Designing an antibody against the UPF0102 protein ENT14_01950

The target is ENT14_01950, a UPF0102 protein from unclassified Spirochaetota, or possibly one domain of it. Its site spans strands, helices and loops, mixing charged, polar and hydrophobic side chains.

Target sequence: MNNHQYGNQGEALAKDFIEKQGFTVIEQNFRYGRYGEIDIIGIKDSLLVFFEVKTRHTSSYGNPSYAITYKKKNALRAVATYFLLQNPQYNSKNYTLRFDCITILGQTIEWIQDIVR

Starting antibody Fv: VH: EVQLQESGPSLVKPSQTLSLTCSVTGDSVSNHRYSWIRKFPGNKLEYMGYIAPDDSTYYHPSLKSRISITRDTSKNQYYLQLNSVTTEDTATYYCARFQKPYWGQGTSVTVSS VL: DIVLTQSPATLSVTPGDSVSLSCRASQSVLDILHWYQQKSHESPRLLIKYADQLVSGIPSRFSGSGSGTDFTLSINSVETEDFGMYFCQQNLSAYETFGGGTKLEIK

Backbone model:
């Protein structure tokens, strides 16, 4: 199974997990060209979450896969800003915005909340 | 590979409802934002609106009173309904996906008595 | 509404010429401006995304530049297959708009 095929399965698993947590998925693979994309965007009540999905092929000890570089954090903010320009109903005081990560290794799902400040 | 194909009538009388279908293959119609765009005689393009994965819609303000975009996930299709058409609605109608864009071939619709 | 004004409306050239097409936005669209080519009886074809990013499979003679309100599509050494309509498009906001187009035709 190649990385693209493995990544697609991971995003489907993450979407299912996120929906079971009570989120409505409102966008997938939302892109701002040079900055990249946000894999899943979900809403639950007044909480709007931008999800990064990380699919791992093998278990690695001391894996920095949970660490988000300063450059990646800035890219995520840029893509989210573009999303809010496209969807002004969510760019209001009525919504709390958050960035989360979903890490998938085989059948194991880990949800890491609030990865960008 | 994602492919989109428009279908519907080529001739509609004024005051009637224009109904078009977009058939999607290679992607689920519920995975991405899907749009309708039309091209008037004289090559002017107009963005009509979209339907999003959560069934929420956005419509061009000038069309908001007459337009409806809906989806049938079981058929992997989405639809345009434009009520109370006039000769000014004569155009080529395209369905398109938002990001990464794929366009249908377009379907020509004439509104004439 | 964000109005996109393209100029010139028509550009007549000989194959081998290099040309520039202009798109001006009524307010800033950042770099969220895209260029399409459309030939008769065909769907629009994306050439350049986000002002200056060449789409995979598009010949390198096409390039884009600009940000904010002023954008340019350049074609270095026009080929016969390049004749047709060119549109700019912004999708910064949910209300996407297109320019009026520039017709590139043989002189």
């Amino acid at each position: 199974m190649n990385n693209h095929q493995y990544g697609n399965q991971g995003e489907a698993l993450a979407k299912d997990f996120i929906e079971k947590q009570g989120f409505t998925v409102i966008e997938q693979n939302f892109r701002y060209g040079r900055y990249g994309e946000i894999d899943i965007i979900g809403i639950k009540d007044s909480l709007l979450v931008f999800f990064e999905v990380k699919t791992r092929h093998t278990s690695s000890y001391g894996n920095p896969s949970y660490a988000i570089t300063y450059k990646k954090k800035n890219a995520l903010r840029a893509v989210a800003t573009y999303f809010l320009l496209q969807n002004p109903q969510y760019n209001s005081k009525n919504y709390t915005l958050r960035f989360d990560c979903i890490t998938i290794l085989g059948q194991t799902i880990e949800w890491i909340q609030d990865i960008v400040r | 590979e994602v492919q989109l194909q428009e279908s519907g009538p080529s001739l509609v009388k004024p005051s009637q409802t224009l109904s078009l279908t977009c058939s999607v293959t290679g992607d689920s119609v519920s995975n991405h934002r899907y749009s309708w765009i039309r091209k008037f005689p004289g090559n002017k393009l107009e963005y009509m609106g979209y339907i999003a994965p959560d069934d929420s819609t956005y419509y061009h303000p000038s069309l908001k009173s007459r337009i409806s975009i809906t989806r049938d996930t079981s058929k992997n299709q989405y639809y345009l309904q434009l009520n109370s058409v006039t000769t000014e609605d004569t155009a080529t109608y395209y369905c398109a996906r938002f990001q990464k864009p794929y366009w249908g071939q377009g379907t020509s619709v004439t509104v004439s008595s | 509404d964000i109005v996109l004004t393209q100029s010139p409306a028509t550009l007549s050239v000989t194959p081998g010429d290099s040309v520039s097409l202009s798109c001006r936005a009524s307010q800033s669209v950042l770099d969220i401006l895209h260029w399409y080519q459309q030939k008769s009886h065909e769907s629009p074809r994306l050439l350049i995304k986000y002002a200056d990013q060449l789409v995979s499979g598009i010949p390198s003679r096409f390039s884009g530049s600009g940000s904010g309100t002023d954008f340019t599509l350049s074609i270095n050494s026009v080929e016969t297959e390049d004749f047709g309509m060119y549109f700019c498009q912004q999708n910064l906001s949910a209300y996407e708009t297109f320019g009026g187009g520039t017709k590139l035709e043989i002189k």

All structures and effects on binding described here come from a computational model, not from experiments. Antibody residues are labelled VH or VL, and unlabelled residues belong to the target. Numbering is sequential along each chain. Each trial mutates the best design so far, the incumbent, and is judged against it.

What happens if we change VL asparagine 91 and VL leucine 92 both to histidine?

Prediction: The modelled interface deteriorates, so the starting design stays. VL His91 keeps the backbone hydrogen bonds to Tyr82 and Gln86, but its side chain bonds to Gln86 instead of Tyr82. VL His92 rests on Tyr82, whereas leucine lay against Leu85. VH Arg33 also loses its links to Glu27 and Gln86, which may outweigh the new contacts.

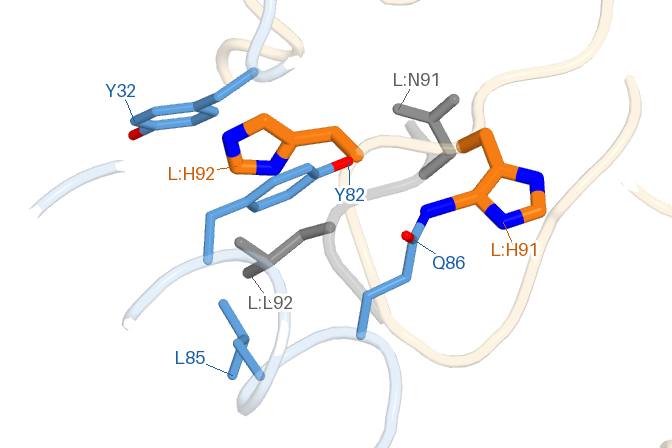
VL asparagine 91 and leucine 92 to histidine, with old side chains gray, new ones orange, and target Tyr32, Tyr82, Leu85 and Gln86 blue. Dashes in these pictures mark polar contacts in a single prediction; some don't hold up in repeat predictions, and the text doesn't count them.

How about VH asparagine 31 to leucine with VL aspartate 31 to valine?

Prediction: This pair is computed to be strongly unfavorable and is dropped. VH Leu31, like asparagine, only grazes Lys15 and Gln28. VL Val31 gives up aspartate's packing and hydrogen bond with Tyr32, and the Glu27 salt bridge disappears. Hydrophobic side chains seem to find little to hold at these spots.

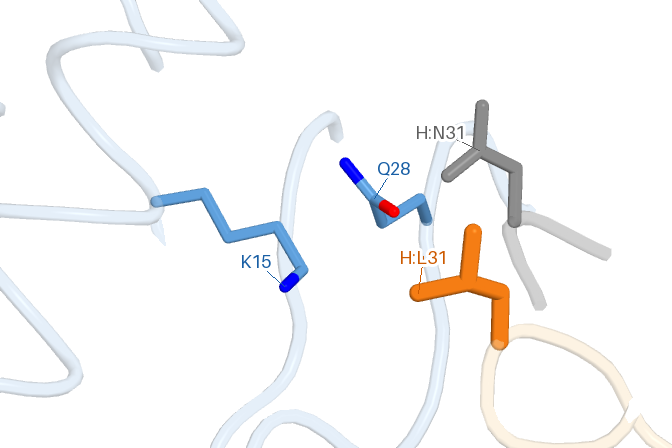
VH asparagine 31 to leucine, with Lys15 and Gln28.

What follows from VL leucine 30 to asparagine and VL tyrosine 50 to phenylalanine?

Prediction: The modelled interface improves, and both mutations are kept. VL Phe50 lacks the hydroxyl that bonded to the Arg31 backbone, but its ring lies against Arg31 as well as Tyr32 and Gly33. VL Asn30, like leucine, hardly meets the target. Meanwhile VH Tyr50 gains hydrogen bonds to Gln89 and the Gln86 backbone, perhaps offsetting a lost Glu27 salt bridge.

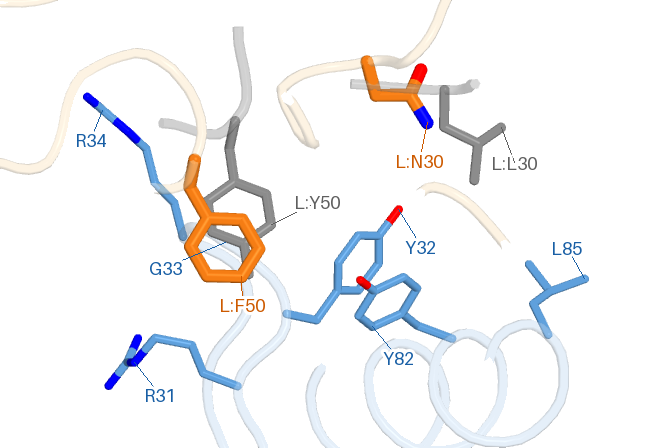
VL leucine 30 to asparagine and tyrosine 50 to phenylalanine, with Arg31, Tyr32, Gly33 and Leu85.

Where do VH tyrosine 58 to alanine and VL leucine 92 to aspartate take us?

Prediction: The modelled interface deteriorates sharply, and the incumbent stands. VH Ala58 still touches Pro88, though with a much smaller side chain. VL Asp92 remains peripheral but puts a charge near Tyr82 and Leu85, which may be costly. VH Arg33 loses a hydrogen bond to Gln86.

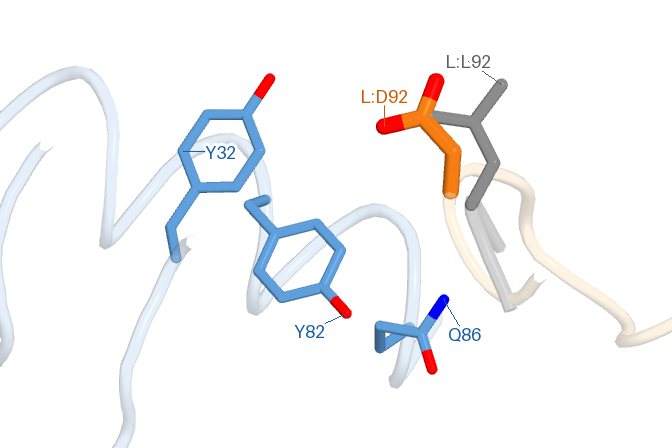
VL leucine 92 to aspartate, with Tyr32, Tyr82 and Gln86.

What would you expect of VH arginine 33 to glutamine with VL alanine 94 to valine?

Prediction: Together they are computed to be unfavorable, and neither is kept. VH Gln33 bonds to Asn87 in place of Gln86, and VH Gln99 loses its hydrogen bond to Glu27. VL Val94 retains the backbone bond to Leu85 and adds contact with Gln86, so losing arginine's reach and charge looks the likelier cause.

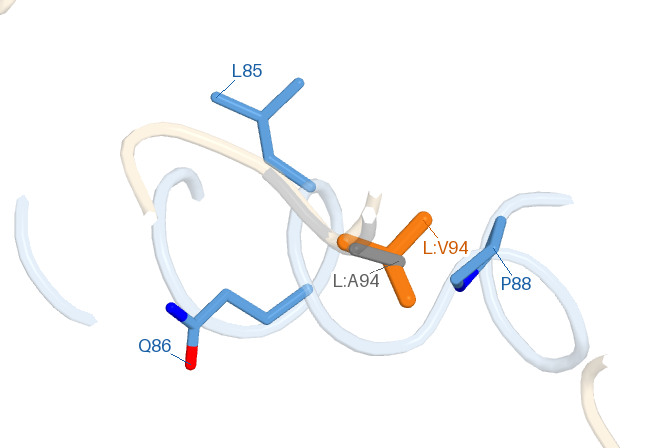
VL alanine 94 to valine, with Leu85, Gln86 and Pro88.

And VH alanine 52 to glycine with VH threonine 57 to tyrosine?

Prediction: The modelled interface deteriorates greatly, leaving the incumbent in place. Both original residues skim Gln89, while neither replacement holds a steady contact. VH Tyr50 loses its bonds to Gln86 and Gln89, possibly because flexible glycine or bulky tyrosine unsettles their shared loop.

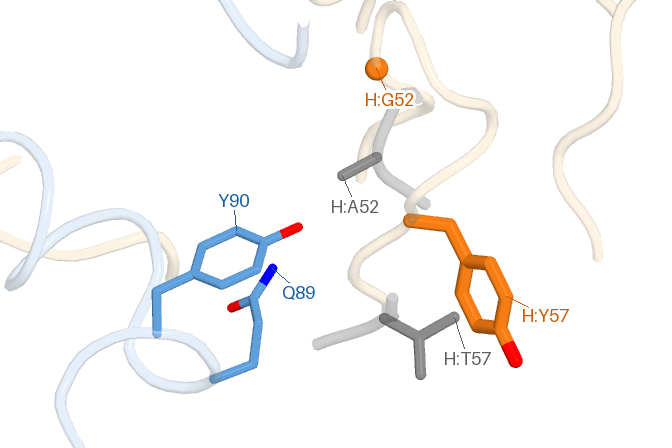
VH alanine 52 to glycine and threonine 57 to tyrosine, with Gln89 and Tyr90.

How do VH serine 30 to leucine and VH tyrosine 50 to threonine fare?

Prediction: The trial is computed to be highly unfavorable and is set aside. VH Leu30 loses a faint contact with Val25. VH Thr50 is apparently too short to reproduce tyrosine's hydrogen bonds to Gln89 and the Gln86 backbone, although VH Tyr58 picks up Gln89.

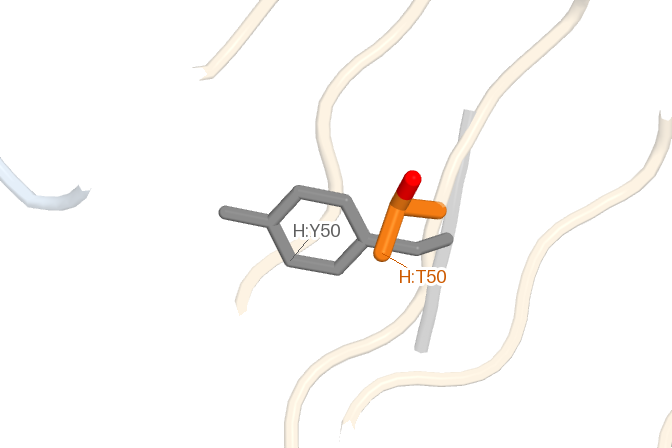
VH tyrosine 50 to threonine, with the old binder overlaid on the new pose.

What comes of VH alanine 52 to glutamine and VL glutamine 53 to glutamate?

Prediction: The pair is computed to be favorable and joins the incumbent. Both positions previously made only glancing contact. The longer VH Gln52 lies against Ile26 and hydrogen bonds to Glu27 and Asn87, while the negative VL Glu53 forms a salt bridge with Arg31. VH Arg33 also regains its Glu27 bridge. Either mutation, or both, could be responsible.

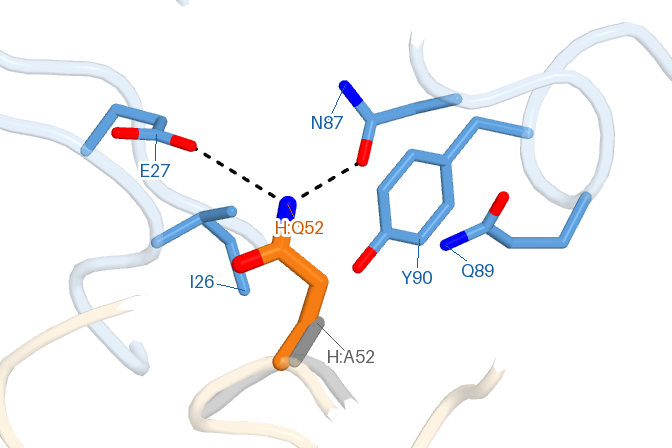
VH alanine 52 to glutamine, with Ile26, Glu27 and Asn87.

What if we take VH serine 56 to arginine and VL alanine 94 to leucine?

Prediction: The modelled interface deteriorates markedly, so both are discarded. VH Arg56 trades serine's hydrogen bonds with Gln89 and Tyr90 for packing against Tyr90 and a bond to Tyr95. VL Leu94 still meets Pro88 but loses the backbone bond to Leu85. The added bulk may disrupt close polar pairing.

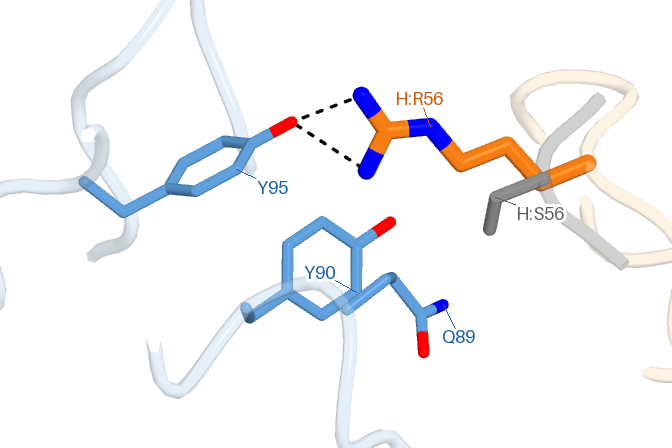
VH serine 56 to arginine, with target Gln89, Tyr90 and Tyr95.

What about VH tyrosine 50 to arginine with VL leucine 92 to threonine?

Prediction: The incumbent stays, as the result is computed to be unfavorable. VH Arg50 preserves the bonds to Asn87 and the Gln86 backbone but misses Gln89. VL Thr92 is as marginal as leucine, yet nearby VL Ala94 loses its backbone bond to Leu85. Either loss could matter.

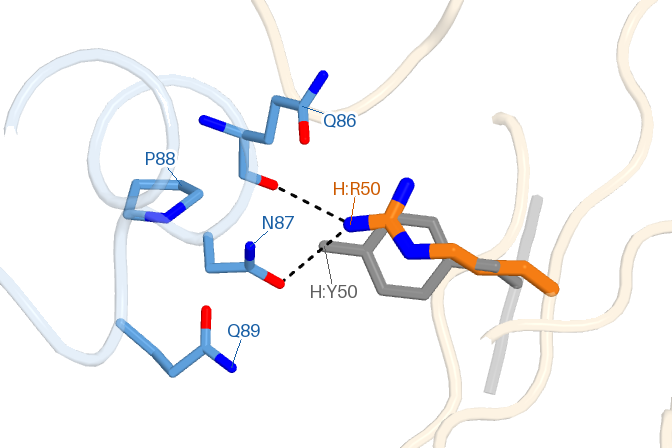
VH tyrosine 50 to arginine, with Gln86, Asn87, Pro88 and Gln89.

How would you judge VH asparagine 31 to histidine with VH glutamine 99 to glutamate?

Prediction: The modelled interface is essentially unchanged in quality, and the pair is not adopted. VH His31 loses a faint contact with Lys15. VH Glu99 gives up bonds to Glu27 and the Gln28 backbone and sets its negative charge beside Glu27. That looks harmful, so the contacts do not explain this outcome.

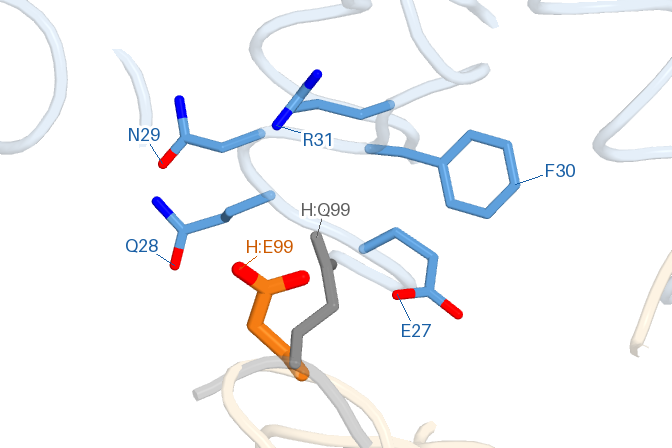
VH glutamine 99 to glutamate, with Glu27, Gln28 and Phe30.

What do VH arginine 33 to leucine and VL asparagine 91 to lysine bring?

Prediction: They are computed to be very unfavorable and go no further. Nonpolar VH Leu33 can supply neither the Glu27 salt bridge nor the Gln86 hydrogen bond. VL Lys91 keeps its backbone bonds to Tyr82 and Gln86, so suspicion falls mainly on the missing arginine.

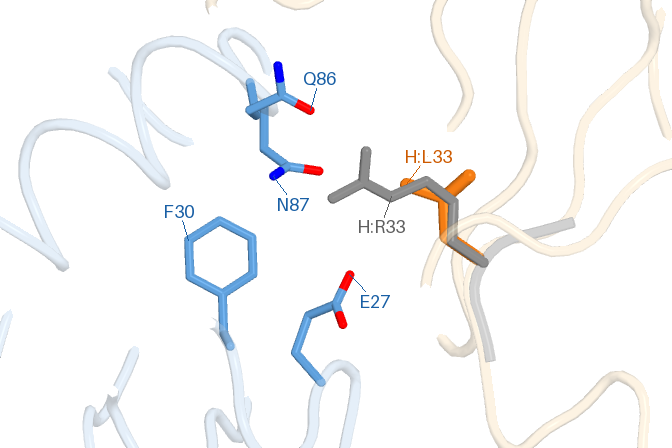
VH arginine 33 to leucine, with Glu27, Phe30, Gln86 and Asn87.

And VL phenylalanine 50 to tyrosine with VL serine 93 to asparagine?

Prediction: The computed effect is about neutral, and the incumbent remains. Either ring sits against Arg31 and Gly33, and VL Asn93 touches Leu85 as serine does. The ring's hydroxyl seems to matter little in this setting.

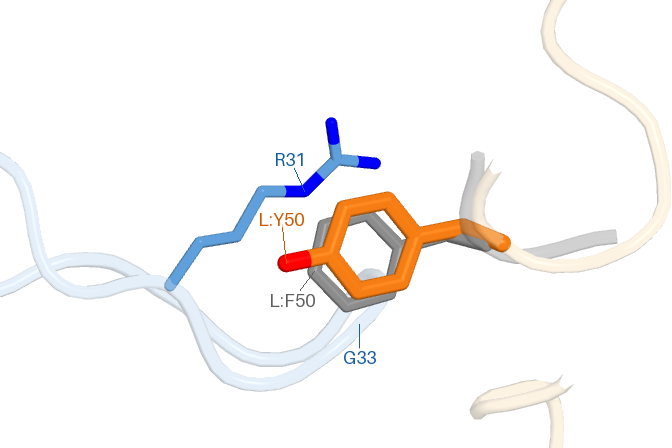
VL phenylalanine 50 to tyrosine, with Arg31 and Gly33.

What results from VH asparagine 31 to glutamine, VL isoleucine 32 to valine and VL tyrosine 95 to glutamine?

Prediction: The modelled interface improves, giving a new incumbent. VH Gln31, one carbon longer, turns a passing contact with Lys15 into a hydrogen bond. VL Val32 still nestles against Tyr32 and Tyr82, and VL position 95 has no stable contact before or after. Tyr82 gains packing from VL Leu92 but loses its bond to the VL Asn91 backbone. The Lys15 bond plausibly helps, though no mutation is tested alone.

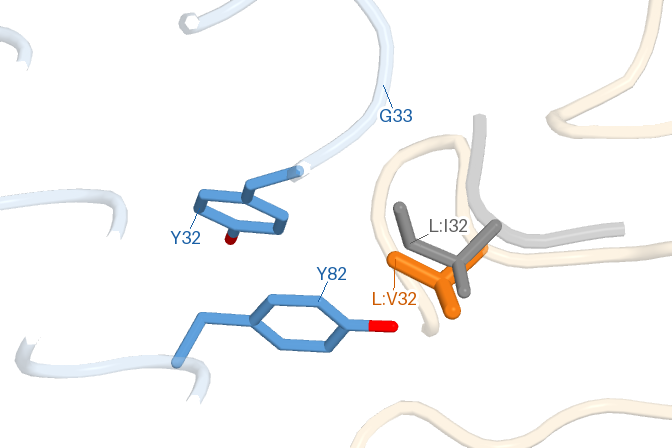
VL isoleucine 32 to valine, with Tyr32, Gly33 and Tyr82.

What happens with VL aspartate 31 to glycine and VL phenylalanine 50 to asparagine?

Prediction: The modelled interface holds roughly level, so the incumbent is retained. VL Gly31 forfeits aspartate's salt bridge and hydrogen bond with Arg34. VL Asn50 keeps Gly33 but loses Arg31 and Tyr32. VL Asn30 gains packing against Tyr32, which hardly explains why so much loss is tolerated.

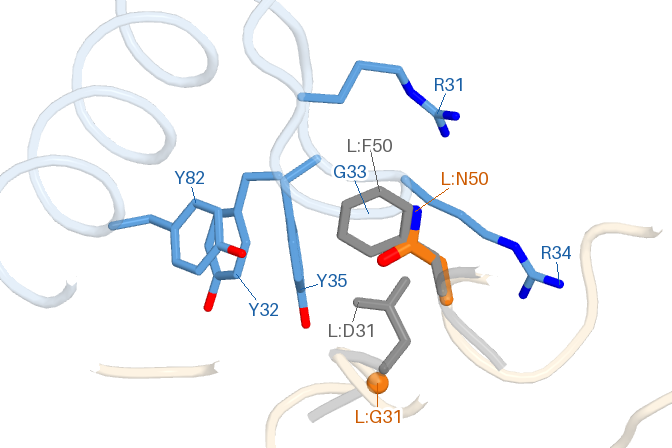
VL aspartate 31 to glycine and phenylalanine 50 to asparagine, with Arg31, Tyr32, Gly33 and Arg34.

The best design overall carries VH Gln31 and Gln52, together with VL Asn30, Val32, Phe50, Glu53 and Gln95. Its interface is confidently modelled and computed to be far more favorable than the starting one.

Final design: VH: EVQLQESGPSLVKPSQTLSLTCSVTGDSVSQHRYSWIRKFPGNKLEYMGYIQPDDSTYYHPSLKSRISITRDTSKNQYYLQLNSVTTEDTATYYCARFQKPYWGQGTSVTVSS VL: DIVLTQSPATLSVTPGDSVSLSCRASQSVNDVLHWYQQKSHESPRLLIKFADELVSGIPSRFSGSGSGTDFTLSINSVETEDFGMYFCQQNLSAQETFGGGTKLEIK

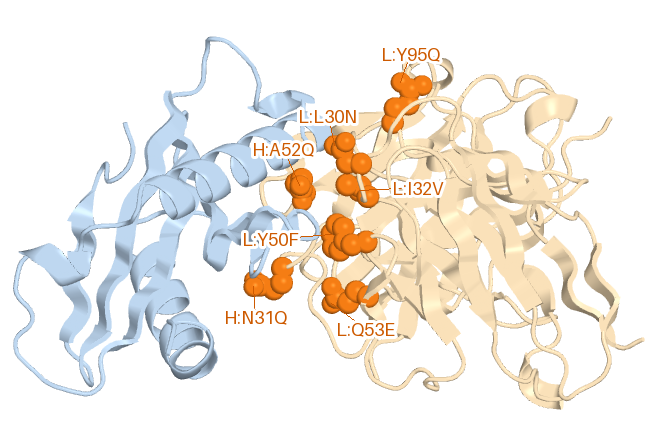
The final complex, with the target pale blue, the binder pale orange and side chains that differ from the start as orange spheres.

So what does this target want? The predictions favor a polar network from VH: positive Arg33 on the antibody facing target Glu27 and Gln86, VH Tyr50 reaching Gln86, Asn87 and Gln89, and small, polar VH Ser56 beside Gln89 and Tyr90. They also favor long amides, with VH Gln52 against Ile26 and Asn87 and VH Gln31 reaching Lys15.

From VL, they favor an acid at position 53 for Arg31, a branched hydrophobic residue at 32 against Tyr32 and Tyr82, leucine at 92, and a small residue at 94 whose backbone pairs with Leu85. VL position 50 and VH position 99 appear more forgiving.

Because the mutations came in groups, these preferences are inferences. With that caution, the predictions argue against replacing VH Arg33 or VH Tyr50, enlarging VH Ser56 or VL Ala94, and making VL Leu92 polar.